# Designing an antibody Fv against a Ligilactobacillus phage protein

Target, a phage protein from Ligilactobacillus: MDWEKFFKDVMNWMNAANIMLKNYPIDSAEYWKWVIDTTGRIEKRYDGHPLVVGIMVAIIRYQDEIAQDMIAKKESENAGVGV

Starting Fv, numbered sequentially along each chain: VH: QVQLVQSGAEVKKPGSSVKVSCKASGGTFSFFYLGWVRQAPGQGLEWVGSVIAPLGMINYARKFQGRVTITADKSSNIAYMELTSLRFEDTAVYYCARREVPPSSPDDDDDDDYKDVWGQGTTVTVSS VL: QSALTQPPSASGSPGQSVTISCTGTYNLNFRLMLESWYQQHAGKVPKLMIFEANKRPSGVPDRFSGSKSGNTASLTVSGLQAEDEADYYCSSITYPRPKMVFGGGTKLTVL

All structures and binding outcomes here are computed predictions, not measurements.

## The CDR loops and the target helices

Problem: What happens on swapping VH Pro103 to Arg and VL Leu32 to Ser?

Solution: Predicted affinity is about the same, so the starting design remains the incumbent, the best so far. VH Arg103 packs against target Lys44, which proline only grazes, but brings like charges together. VL Ser32 gives up leucine's packing on target Ser28 and backbone hydrogen bond with Ala29. Gains and losses may cancel.

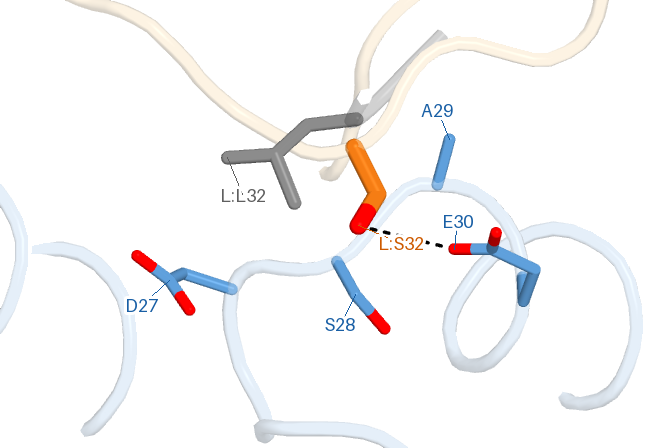
VL Leu32 to Ser beside target Ser28 and Ala29, with the old side chain gray, the new one orange and target residues blue. Only one of the repeated predictions is pictured each time, with dashes for its possible hydrogen bonds; the text goes by what most predictions agree on, which may be fewer bonds.

Problem: How does VH Phe31 to Glu fare in CDR-H1?

Solution: Predicted binding is weaker. Phenylalanine lies against target Gly40, Glu43, Met56, Val57 and Ile60, while the glutamate design has no reliable pose. A carboxylate probably suits neither this largely nonpolar patch nor its acidic edge.

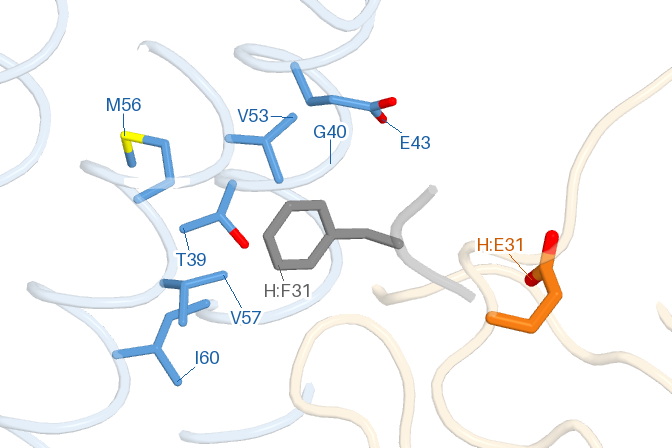
VH Phe31 to Glu, overlaid on the earlier pose, near target Glu43, Met56, Val57 and Ile60.

Problem: What does VL Tyr95 to Ser do in CDR-L3?

Solution: Predicted affinity hardly moves, and the incumbent stays. The ring's packing on target Trp32, Lys33 and Ile36 disappears, but the binder shifts. New contacts, including VH Val101 against target Lys44 and VL Ile93 against target Ala29, may compensate.

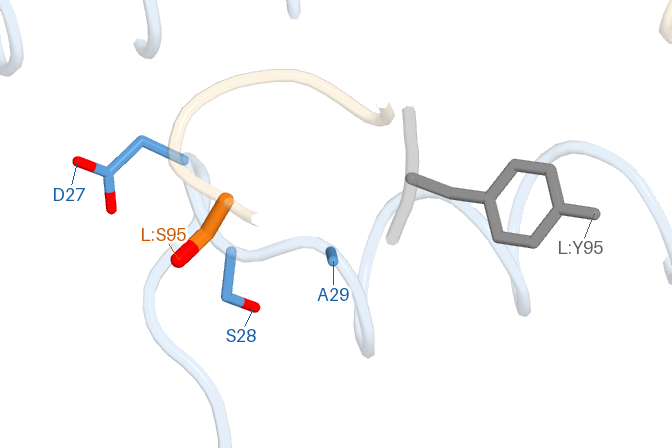
VL Tyr95 to Ser near target Asp27, Ser28 and Ala29, with the old binder overlaid on the new pose.

## CDR-H3

Problem: What follows from VH Pro106 to Ile with VH Asp108 to Asn?

Solution: Predicted binding is essentially unchanged, and neither swap is kept. Isoleucine reaches target Asp9 and Ile42, where proline has no steady contact, and asparagine loses aspartate's faint touch on target Arg41. Extra packing does not guarantee a gain.

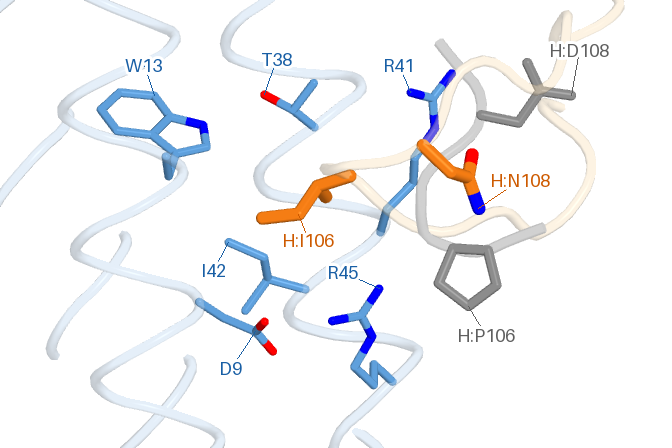
VH Pro106 to Ile and Asp108 to Asn near target Asp9, Arg41 and Ile42, with the old binder overlaid on the new pose.

Problem: How does VH Tyr114 to Asp fare?

Solution: Predicted affinity increases, and this design becomes the incumbent. Tyrosine packs against target Lys33, whereas aspartate forms a salt bridge with it. VH Arg99 also gains packing on that lysine and a salt bridge to target Asp37. These pairings apparently outweigh new like-charge approaches, of VH Asp114 to target Asp37 and VL Arg31 to target Lys74.

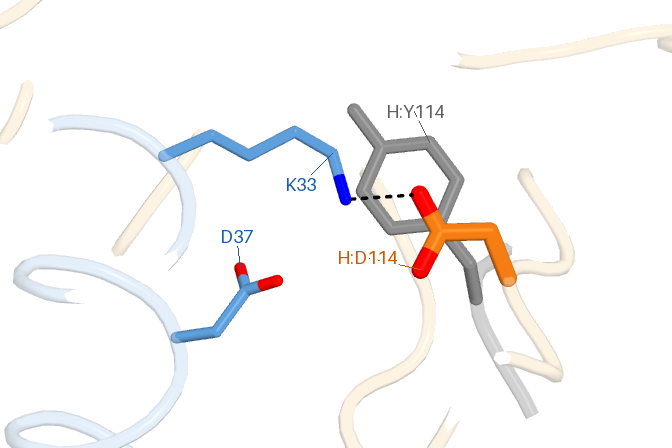
VH Tyr114 to Asp beside target Lys33 and Asp37.

Problem: What does VH Arg99 to Lys change?

Solution: Predicted binding holds level, so arginine stays. Lysine keeps the salt bridge to target Asp37 but stops packing on Lys33, while VH Met57 gains contact with target Asp64. The positive charge seems to matter more than which side chain carries it.

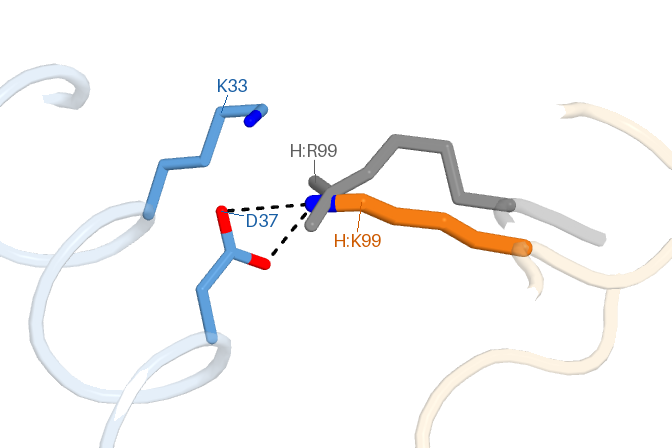
VH Arg99 to Lys beside target Lys33 and Asp37.

## Across the VH and VL surfaces

Problem: What comes of VH Ser104 to Asp with VL Leu32 to Val?

Solution: Predicted affinity decreases. In the incumbent, the serine brushes target Arg41 and Arg45, and the leucine's backbone bonds with target Ala29. Aspartate might seem suited to those arginines, but the new design cannot be placed with confidence, so the cause is unresolved.

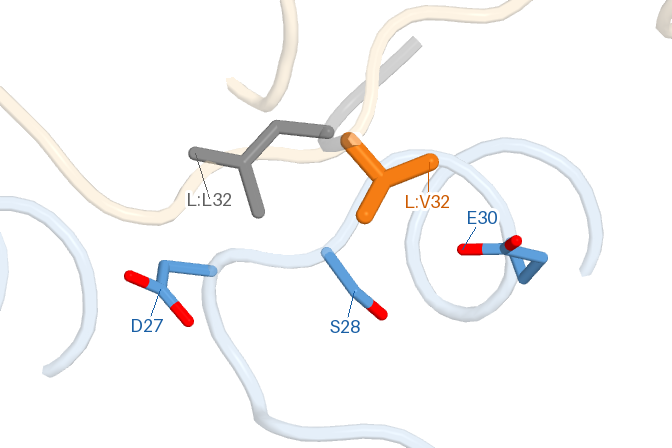
VL Leu32 to Val near target Asp27, Ser28 and Glu30.

Problem: What about VH Ile52 to Val with VL Tyr95 to Leu?

Solution: The pair gives weaker predicted binding. Both original residues touch target Ile36, and the tyrosine also covers Trp32 and Lys33. Trimming both may loosen that packing, though no dependable pose shows it. Since serine is tolerated at VL 95, losing the ring is not a sufficient explanation.

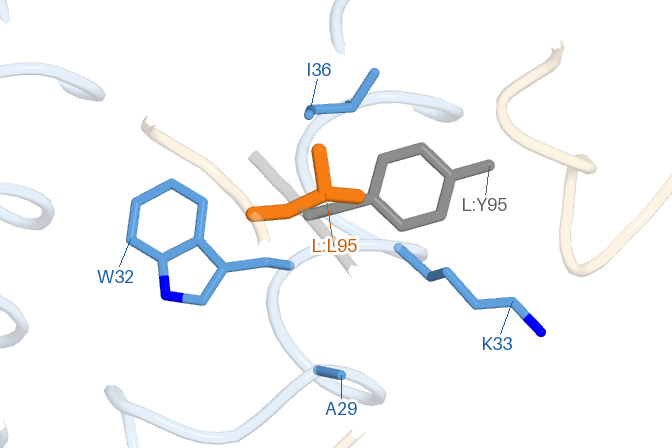
VL Tyr95 to Leu near target Trp32, Lys33 and Ile36.

Problem: How do VH Ser30 to Leu and VH Ser105 to Ile fare together?

Solution: Predicted affinity decreases. Leucine turns a glancing contact with target Glu43 into packing, and VH 105 goes from brushing target Arg45 to brushing Arg41. The binder shifts, losing the salt bridge from VH Asp114 to target Lys33 and the backbone hydrogen bond between VH Val101 and target Lys44. These losses plausibly outweigh the local gain.

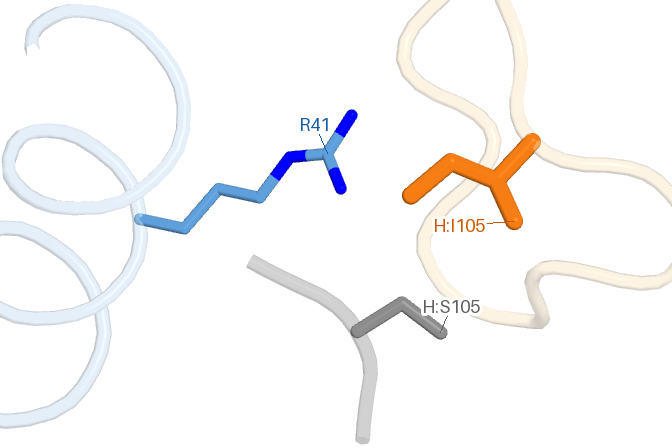
VH Ser105 to Ile near target Arg41, with the old binder overlaid on the new pose.

Problem: What results from VH Tyr33 to Phe with VL Phe51 to Leu?

Solution: Binding is predicted to be weaker. The CDR-H1 tyrosine rests on target Ile36, while VL Phe51, in the framework, has no steady target contact. The new pose is uncertain, and the contacts cannot assign the loss to either swap.

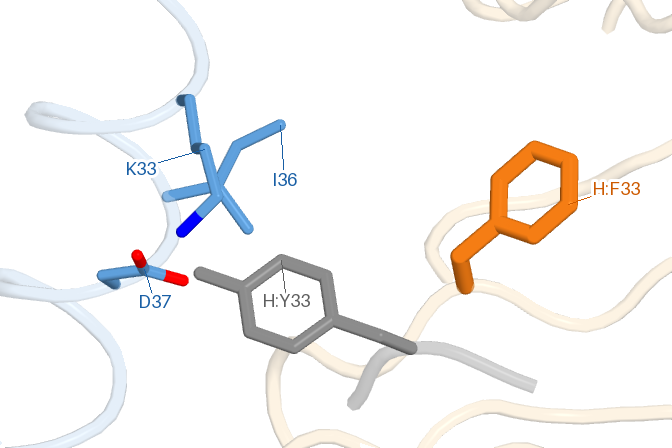
VH Tyr33 to Phe near target Lys33, Ile36 and Asp37.

## CDR-H1 and CDR-H2

Problem: What happens with VH Phe31 to Met and VH Met57 to Arg?

Solution: Predicted binding is stronger, and both swaps enter the incumbent. VH Phe31 has by now lost its steady contacts, whereas methionine packs against target Thr39, Gly40, Glu43, Met56 and Val57 and makes a backbone hydrogen bond to Glu43. Its flexible, nonpolar chain may fit this patch more easily. VH Arg57 turns a faint touch on target Asp64 into a salt bridge and lies against Gln68. The pose also shifts, and neither swap can take sole credit.

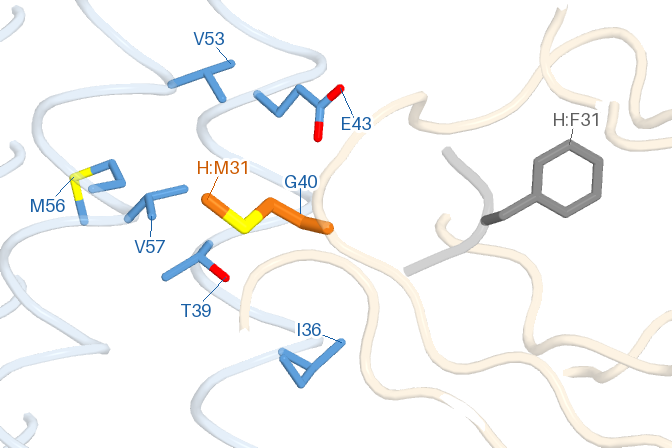
VH Phe31 to Met near target Gly40, Glu43, Met56 and Val57, with the old binder overlaid on the new pose.

## CDR-H3 and its neighboring loops

Problem: What do VH Val101 to Pro and VH Asp113 to Tyr do?

Solution: Predicted affinity increases, and both swaps are carried forward. Proline keeps valine's packing and backbone hydrogen bond with target Lys44, though not its contact with Arg41. VH Pro102 now packs against target Asp37 and Arg41, and VH Ser30 bonds to target Glu43, while VL Leu32 loses its contacts. Proline may stiffen the loop usefully. VH 113 has no steady contact before or after, but could contribute indirectly.

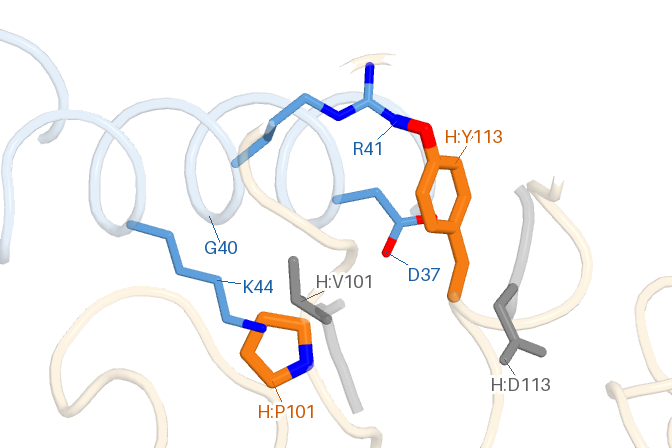
VH Val101 to Pro and Asp113 to Tyr, with target Asp37, Arg41 and Lys44.

Problem: How does VH Tyr33 to Phe fare alongside VH Pro103 to Val?

Solution: This design has weaker predicted binding. Neither ring at VH 33 steadily touches the target here. Valine loses proline's backbone hydrogen bond to target Arg41, VH Ser104 stops packing on target Lys44 and Arg45, and VH Met31 leaves target Val57.

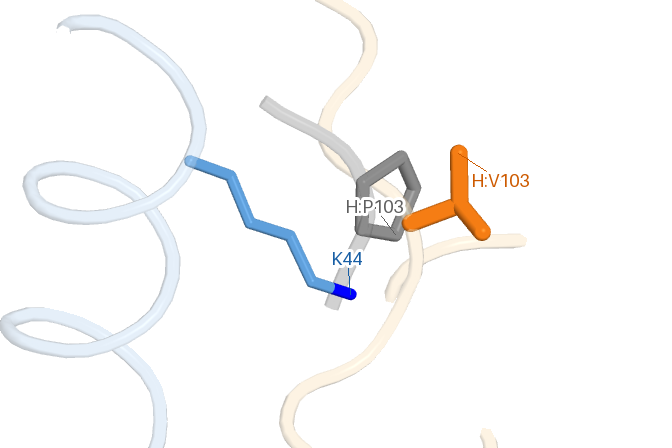
VH Pro103 to Val near target Lys44.

Problem: And VH Pro103 to Val alone?

Solution: Predicted affinity again decreases, so this swap suffices for a loss. The bond to target Arg41 disappears, and VH Ser104 moves from target Lys44 and Arg45 to Arg41. Proline probably holds the backbone in position. Its earlier, tolerated replacement by arginine comes in a design without that bond, so its value may depend on the surrounding loop.

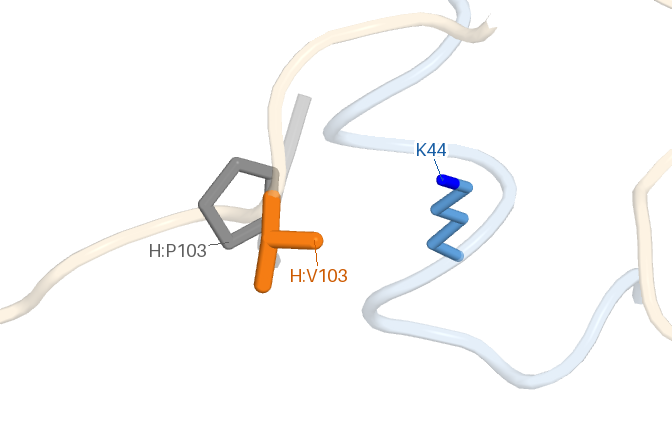
VH Pro103 to Val beside target Lys44.

Problem: What does VL Leu34 to Phe do in CDR-L1?

Solution: Predicted binding is far weaker. Both side chains meet target Ala29, Glu30 and Lys33, but packing is lost elsewhere: VH Met31 on target Gly40, VH Leu55 on target Arg61, and VL Pro96 on target Asp27. The bulkier ring may disturb the wider fit, though the contacts do not fully explain so large a drop.

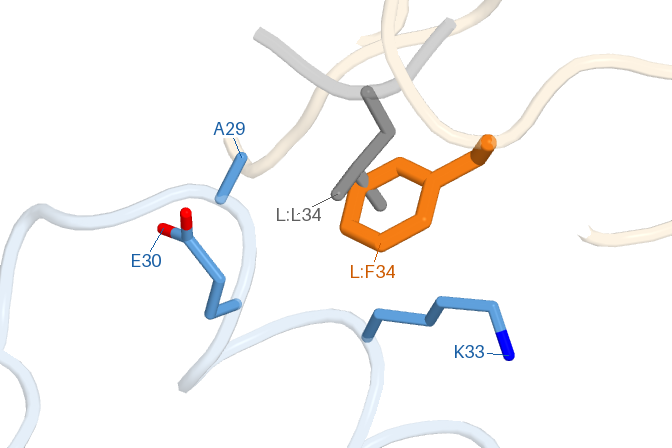
VL Leu34 to Phe beside target Ala29, Glu30 and Lys33.

## The whole interface

The best design combines VH Phe31 to Met, Met57 to Arg, Val101 to Pro, Asp113 to Tyr and Tyr114 to Asp. Its interface is confidently modelled, and its predicted binding is far stronger than the starting design's.

Final Fv: VH: QVQLVQSGAEVKKPGSSVKVSCKASGGTFSMFYLGWVRQAPGQGLEWVGSVIAPLGRINYARKFQGRVTITADKSSNIAYMELTSLRFEDTAVYYCARREPPPSSPDDDDDDYDKDVWGQGTTVTVSS VL: QSALTQPPSASGSPGQSVTISCTGTYNLNFRLMLESWYQQHAGKVPKLMIFEANKRPSGVPDRFSGSKSGNTASLTVSGLQAEDEADYYCSSITYPRPKMVFGGGTKLTVL

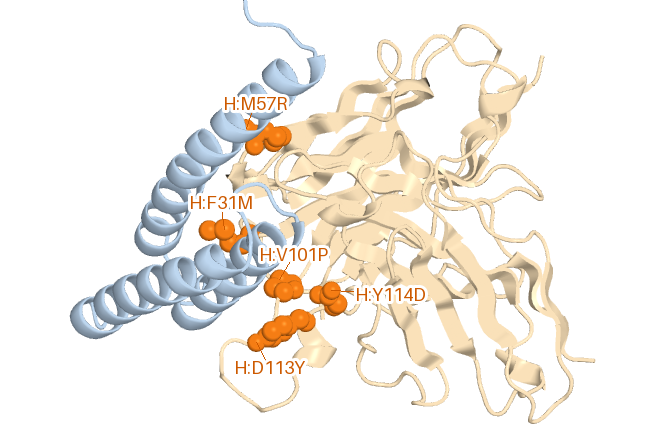
The final complex, with the target pale blue, the binder pale orange and side chains that differ from the start as orange spheres.

The predictions favor complementary charges: acidic VH Asp114 and VL Glu52 at target Lys33, arginine or lysine at VH 99 for target Asp37, and VH Arg57 at target Asp64. They favor nonpolar packing from VH Met31 on target Met56 and Val57, VH Ile52 on target Ile36, VH Leu55 on target Trp32 and Ile60, and VL Leu34 on target Ala29. Prolines at VH 101 to 103, followed by Ser104, present backbone hydrogen bonds to target Arg41, Lys44 and Arg45.

They disfavor glutamate at VH 31, phenylalanine at VL 34, valine at VH 103 within that proline run, and local packing gained at the expense of established salt bridges and hydrogen bonds.